Mutating a minibinder against HisH

The target, imidazole glycerol phosphate synthase subunit HisH from Oceanobacillus iheyensis: MIAIIDYGAGNIKSLQFALDKLNKHSIVTTEAAEIKQADSIILPGVGAFKDAMEAIRQLQLDSVIQEEAQKGKPILGICLGMQLFYEQSLENGDWEGLGLLKGSIKRISGEVKVPHMGWNTLDIQQASPLFDSKLENPYVYFVHSYAVSSFEENTLLASSQYGQLIPAIVQKGNITGMQFHPEKSGEFGIELLKRYEEMIR

The starting design, an 81-residue minibinder: NPFVDQMLRDAFQTFEDETDYVLETASEEEIADLMWDVFMKFLNDAVEIMKNYPVDRDLLNYLYLRASGAYDAFLEVWYAR

In silico complex, binder last:
């Protein structure tokens, strides 16, 4: 059973249906007991970092997420959810995140349009069961104005280039993040979700 | 490139036509799976075009947002049942 945490940021129904197509049962929940009983957690989200952290803290889910991650429960963060794993975001201020991953979030820089909105390719940085070496120039869909700007180099599995290097897939132990939306990236994105679910069994 | 633009517009027109067909004809038991198939086909067609041609990224994003929005609206109703 997969717990999808619904703290009110974003449309999670496309993710839920994608998991159904993979024959993976999921529940959408804000209840600590359901999160603790689940085999794995997905933290989704779009929108402002500050608002998401306030919603999570108001629901008292920050400690539950931190504790379950510390115990080794697999957790996947998608888009904003990945960013919430970090210690700090400078999105319209200076905000403390969940602190599951060392590093910080800053606005995308360079001579590019912000937000980074559209299809981009992944550059594989490390071997992983998530990747099939036969796939070239895999495209995924991004929509974000802020990105991981400092991070532990050994956590980077894949990146994209958009004005700067964009950490696109990160992993440290049981903690995995995807900056893009795999459920809305076509066949390659669904394959990533499938391989992720196989990897964490 | 007007040729590549038309390929994208044709893929989107197919999405709209198939969406209308599914919404009008599919059984309650099949409709969500068929809508998934229609949306995924559009996404995969768009990716295939991008692999083979330089695309107008603004046009592609516009068409993507329209397709994704229609699919999201369907799922909103579906899960409210």
């Amino acid at each position: 059973m997969i717990a999808i945490i619904d703290y009110g940021a974003g449309n999670i129904k496309s993710l839920q249906f994608a998991l159904d197509k993979l024959n993976k049962h999921s529940i959408v929940t804000t209840e600590a007991a359901e999160i603790k009983q689940a085999d794995s957690i997905i933290l989704p989200g779009v929108g402002a970092f500050k608002d998401a952290m306030e919603a999570i803290r108001q629901l008292q889910l920050d400690s539950v997420i931190q504790e379950e991650a510390q115990k080794g429960k697999p957790i996947l963060g998608i888009c904003l959810g990945m960013q919430l794993f970090y210690e700090q975001s400078l999105e319209n201020g200076d905000w403390e995140g969940l602190g599951l991953l060392k590093g910080s979030i800053k606005r995308i820089s360079g001579e590019v349009k912000v937000p980074h909105m559209g299809w981009n390719t992944l550059d594989i940085q490390q071997a992983s069961p998530l990747f099939d070496s036969k796939l070239e120039n895999p495209y995924v869909y991004f929509v974000h104005s802020y990105a991981v700007s400092s991070f532990e180099e050994n956590t980077l599995l894949a990146s994209s280039q958009y004005g700067q290097l964009i950490p696109a897939i990160v992993q440290k132990g049981n903690i995995t993040g995807m900056q893009f939306h795999p459920e809305k990236s076509g066949e390659f994105g669904i394959e990533l979700l499938k391989r992720y679910e196989e990897m964490i069994r | 490139n007007p040729f590549v633009d038309q390929m994208l517009r044709d893929a989107f027109q197919t999405f709209e036509d198939e969406t209308d067909y599914v919404l009008e004809t599919a059984s309650e038991e099949e409709i969500a799976d068929l809508m998934w198939d229609v949306f995924m086909k559009f996404l995969n067609d768009a990716v295939e075009i991008m692999k083979n041609y330089p695309v107008d990224r603004d046009l592609l994003n516009y068409l993507y947002l329209r397709a994704s929005g229609a699919y999201d609206a369907f799922l909103e109703v579906w899960y409210a049942r």

The site included a target helix bearing K13, F17 and K21, a loop from E183 to G186 leading into a helix with E187 and I190, and strands presenting W119, Y139 and Y141. The binder lay across these with its second helix (contacts from A32 to K51) and its third (R57 to Y79). All structures and binding changes described here were predicted by computation, and none was observed in an experiment.

Step 1 combined F39R in helix 2 with S68A and E76N in helix 3, and came out far behind the starting design in the prediction. F39 had only grazed target K184, whereas R39 hydrogen-bonded to target S14 and the E183 backbone. However, target K184 lost its hydrogen bond from binder S68, its salt bridge with D72 and its contact with L43. N76 replaced the salt bridge to target K13 with a hydrogen bond. Poorer pairing of these lysines probably outweighed the new bonds, though no single mutation could be blamed.

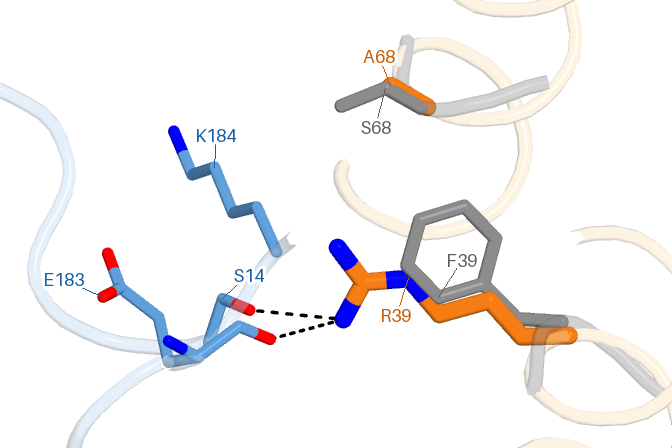
F39R and S68A near target S14, E183 and K184, with old side chains in gray, new ones in orange and target residues in blue. In every panel, a dashed line is a polar contact in that particular model; the description keeps to bonds found in a majority of the models.

Step 2, Y64F in helix 3, was predicted to weaken binding. Y64 had rested against target W119 and Y141 and hydrogen-bonded to the K184 backbone. Phenylalanine still touched those residues but had no hydroxyl to make the bond, a loss that may have mattered in this sequence context. The starting design remained the running best.

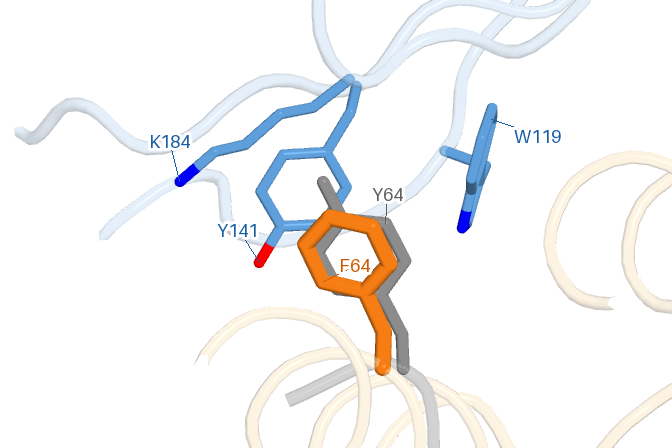
Y64F beside target W119, Y141 and K184.

In step 3, L75S in helix 3 was inferior by the score and was dropped. Leucine had nestled against K13, S14 and F17 of the target helix, while serine only skimmed target N11 and K13. A small polar side chain presumably could not cover the phenyl ring and the lysine's hydrocarbon stem as leucine had.

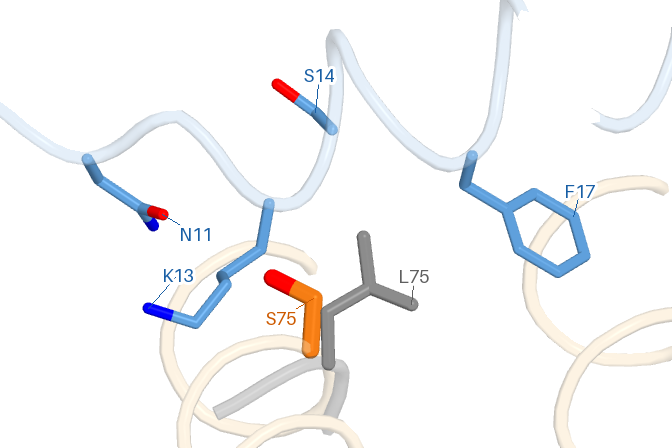
L75S with target N11, K13, S14 and F17.

Step 4 made Y79T, one turn further along, and was predicted to impair binding severely. Tyrosine had spanned target K13, Q16 and F17 and hydrogen-bonded to D20. Threonine retained only the K13 contact. Both residues carry a hydroxyl, so the likely difference was the ring's breadth and reach. Y79 was kept.

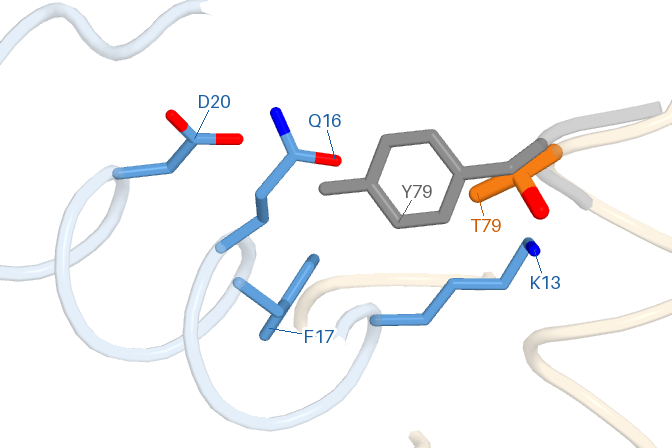
Y79T with target K13, Q16, F17 and D20.

Step 5, N61D in helix 3, came out about level in the prediction and was not adopted. Asparagine had hydrogen-bonded to the backbone of target M117. Aspartate, which has no side-chain donor, sat loosely near target M117, G118, W119 and Y141. That bond apparently contributed little on balance.

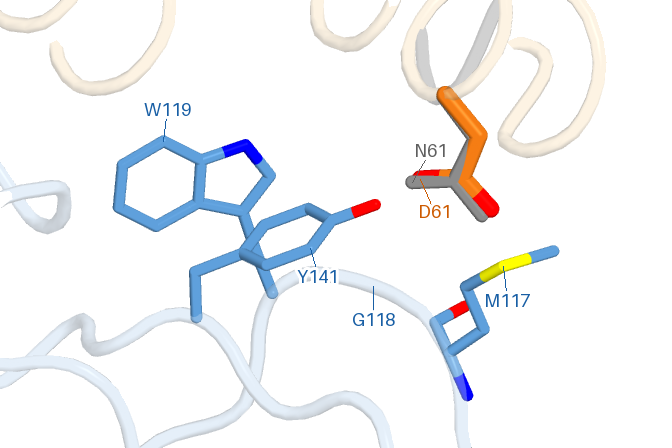
N61D near target M117, G118, W119 and Y141.

Step 6 brought together F39E, M40F and N61I, and was far inferior to the starting design by the score. Previously, F39 had been at the edge of target K184, M40 had lain against target G186 and I190, and N61 had bonded to the target M117 backbone. The variant could not be placed reliably on the target, so there were no new contacts to explain the result.

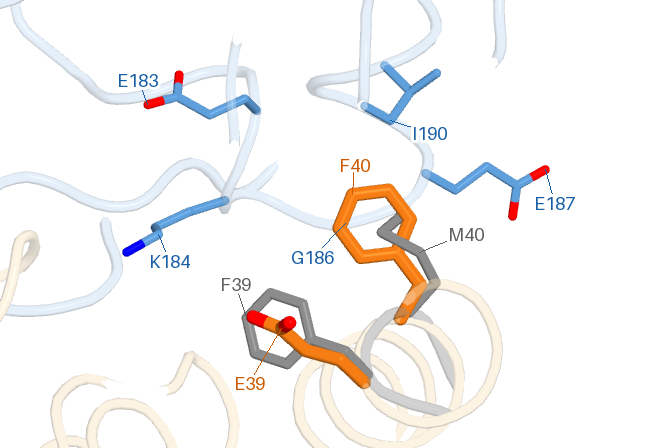
M40F and F39E laid onto the earlier design's pose, with target E183, K184, G186, E187 and I190.

Step 7, M40Y in helix 2, was predicted to weaken binding greatly and was discarded. Tyrosine preserved methionine's contacts with target G186 and I190 and added a hydrogen bond to the E183 backbone, while binder K51 moved from target Y139 to N137. These contacts did not account for so large a drop. A rigid ring may have fitted less comfortably against the target loop than a flexible chain.

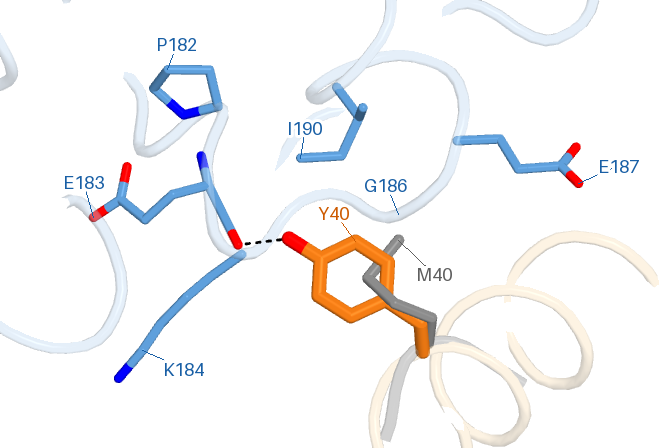
M40Y among target residues including E183, G186 and I190.

With L43F, D58S and Y79T, step 8 fell far behind the starting design in the prediction. No trustworthy arrangement of the complex emerged. L43 had fitted among target W119, K184 and G186, and D58 had formed a salt bridge with target K113. Since Y79T had been very costly alone, it might have been enough to explain this outcome, and the other mutations could not be judged.

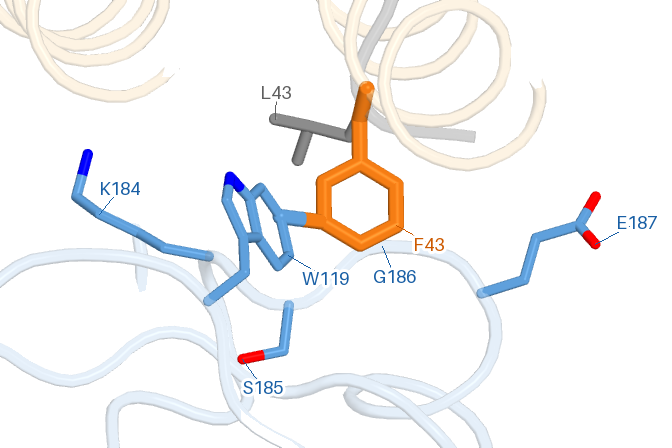
L43F with target W119, K184, S185, G186 and E187.

Step 9, W36Y in helix 2, was predicted to strengthen binding and gave a new running best. Tryptophan had contacted target F17, A18, K21 and I190, whereas tyrosine kept only F17 and K21. Binder K51 also picked up target N137. The contacts offered no clear reason for the gain, although the smaller aromatic ring may have settled more easily against the target helices.

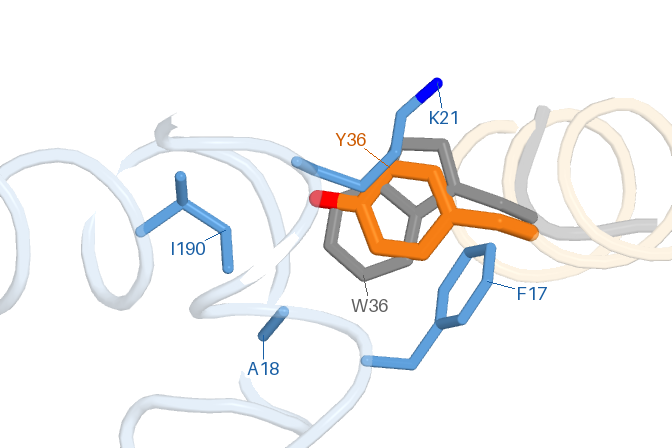
W36Y against target F17, A18, K21 and I190.

Step 10 added M40Q to the W36Y design and came out ahead in the prediction. Glutamine gave up methionine's contact with target G186, stayed against I190 and hydrogen-bonded to the E183 backbone, while binder Y36 gained target A18. Tyrosine had bonded to the same backbone in step 7, so that bond alone was an unlikely explanation. A slim, flexible polar chain seemed to suit this spot better than a ring. The running best now carried W36Y and M40Q.

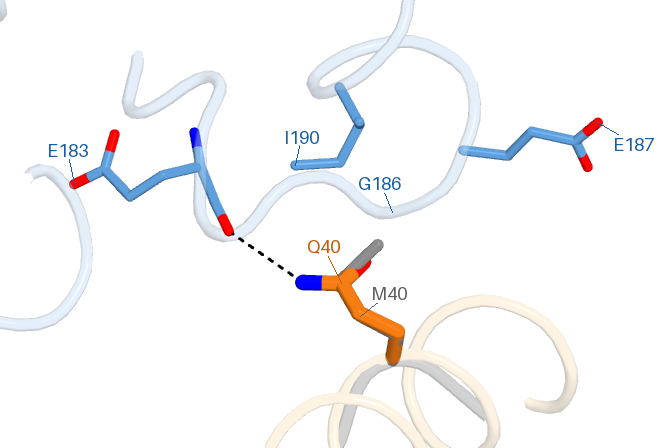
M40Q with target E183, G186, E187 and I190.

Step 11 introduced D33L, F39L and L65W, which together were predicted to impair binding. L33 exchanged a salt bridge with target K21 for contact with F17, and binder D37 took over the lysine. L39 made only slight contact with target K184, against which F39 had by then settled. L65 had brushed target M117 and Y141, but W65 found no lasting partner. Binder L75 also lost target K13 and S14. The cost could not be divided among the mutations, and none was kept.

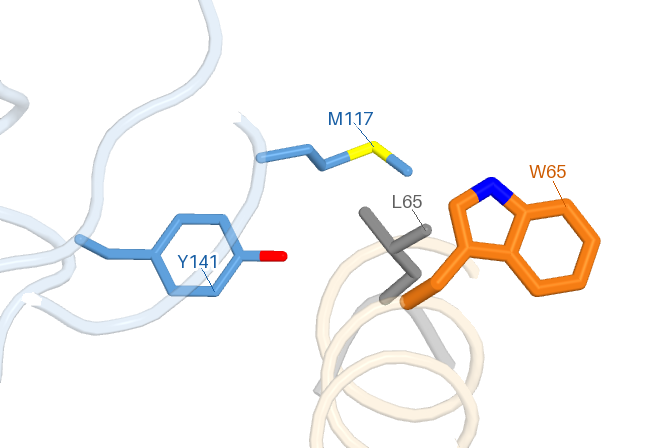
L65W near target M117 and Y141.

Step 12 repeated Y64F, now alongside W36Y and M40Q, and was predicted to leave binding about unchanged. The ring again stayed against target W119, Y141 and K184 without the backbone hydrogen bond, and binder Q40 lost its bond to target E183. The contrast with step 2 suggested that the hydroxyl's value depended on the rest of the binder. The running best did not change.

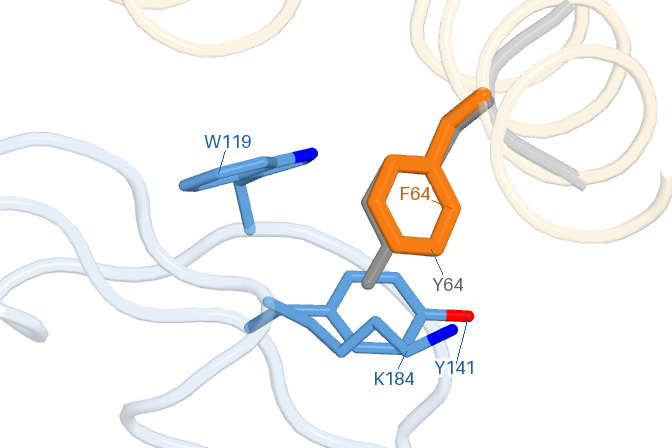
Y64F shown with target W119, Y141 and K184.

Step 13 combined L43M and A46L in helix 2 with Y64F, and was superior by the score, so all three were carried forward. M43 touched target W119, K184 and G186, as leucine had. Position 46 had no persistent target contact before or after, and F64 kept target W119 and Y141 while letting go of K184. The backbone of binder M50 gained a hydrogen bond to target Y139, but Y36 lost target A18, and Q40 lost target E183 and I190. Because Y64F alone had been neutral, the gain probably involved L43M, A46L or their interplay with it, perhaps through a small resettling of helix 2.

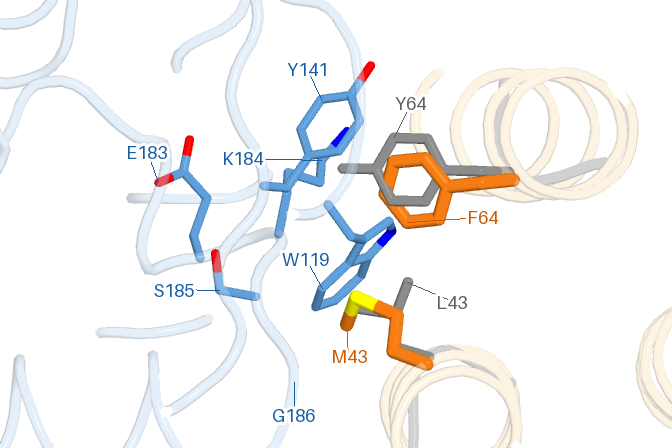
L43M and Y64F with target W119, Y141 and E183 to G186.

Step 14, L65K in helix 3, came out behind this running best in the prediction and was set aside. Leucine and lysine alike made only glancing contact with target M117 and Y141, leaving the result unexplained by contacts. A charge may have been unwelcome beside these largely nonpolar side chains.

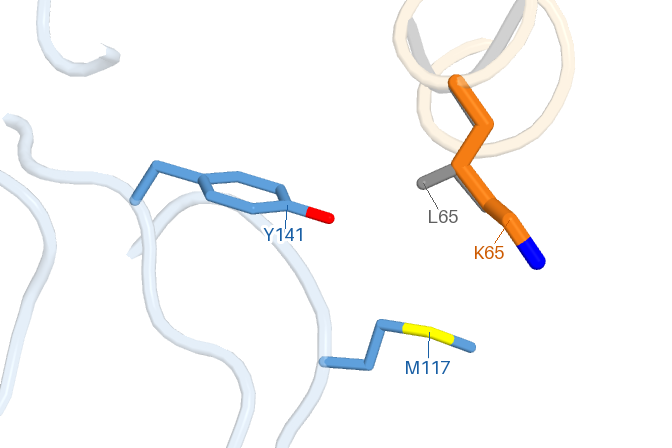
L65K beside target M117 and Y141.

In step 15, N44S, D72K and L75V were predicted to weaken binding sharply, and the variant had no dependable placement on the target. N44 had hydrogen-bonded to the target E187 backbone, D72 had paired with target K184, and L75 had covered target K13, S14 and F17. Repulsion between binder K72 and target K184 was a plausible cause, as was the shorter reach at 44 and 75, but these effects were not separated.

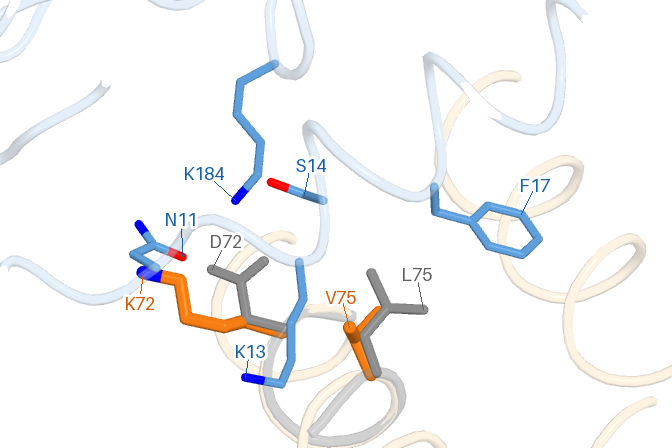
L75V and D72K laid onto the earlier design's pose, with target N11, K13, S14, F17 and K184.

The best design overall was that of step 13, carrying W36Y, M40Q, L43M, A46L and Y64F. It came out far ahead of the start in the prediction, with a confidently modelled interface.

Its sequence: NPFVDQMLRDAFQTFEDETDYVLETASEEEIADLMYDVFQKFMNDLVEIMKNYPVDRDLLNYLFLRASGAYDAFLEVWYAR

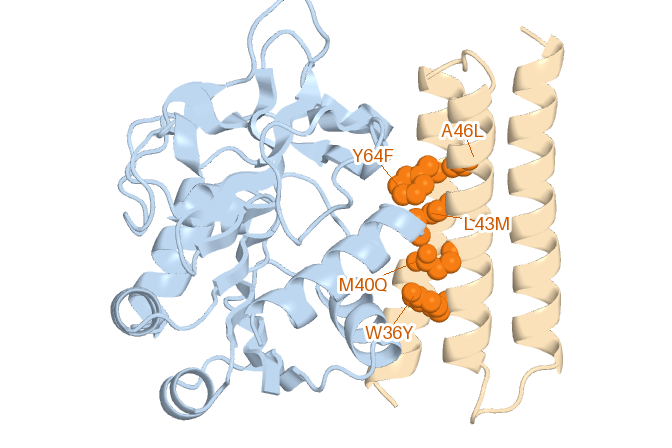
The whole final complex, with the target in pale blue, the binder in pale orange and side chains that differ from the start as orange spheres.

Taken together, the predictions favored broad coverage of the target helix around K13 and F17. The clearest evidence was for a hydrophobic leucine at binder position 75, a long-reaching tyrosine at 79, and tyrosine over tryptophan at 36. Beside the target loop, position 40 did best with flexible glutamine. Target W119 and its aromatic neighbours were met by nonpolar binder M43, V47, M50, L60 and F64, with the hydroxyl at 64 dispensable once W36Y and M40Q were present. The best design also gave the target's lysines acidic or polar partners: binder D33 for K21, E76 for K13, and S68 and D72 for K184, although these were mutated only in combinations.

The predictions argued against small polar residues at binder positions 75 and 79, an aromatic ring at 40, lysine at 65 and, less certainly, positive charge near target K184. An added hydrogen bond did not reliably improve predicted binding, and a side chain's size and shape appeared to matter at least as much.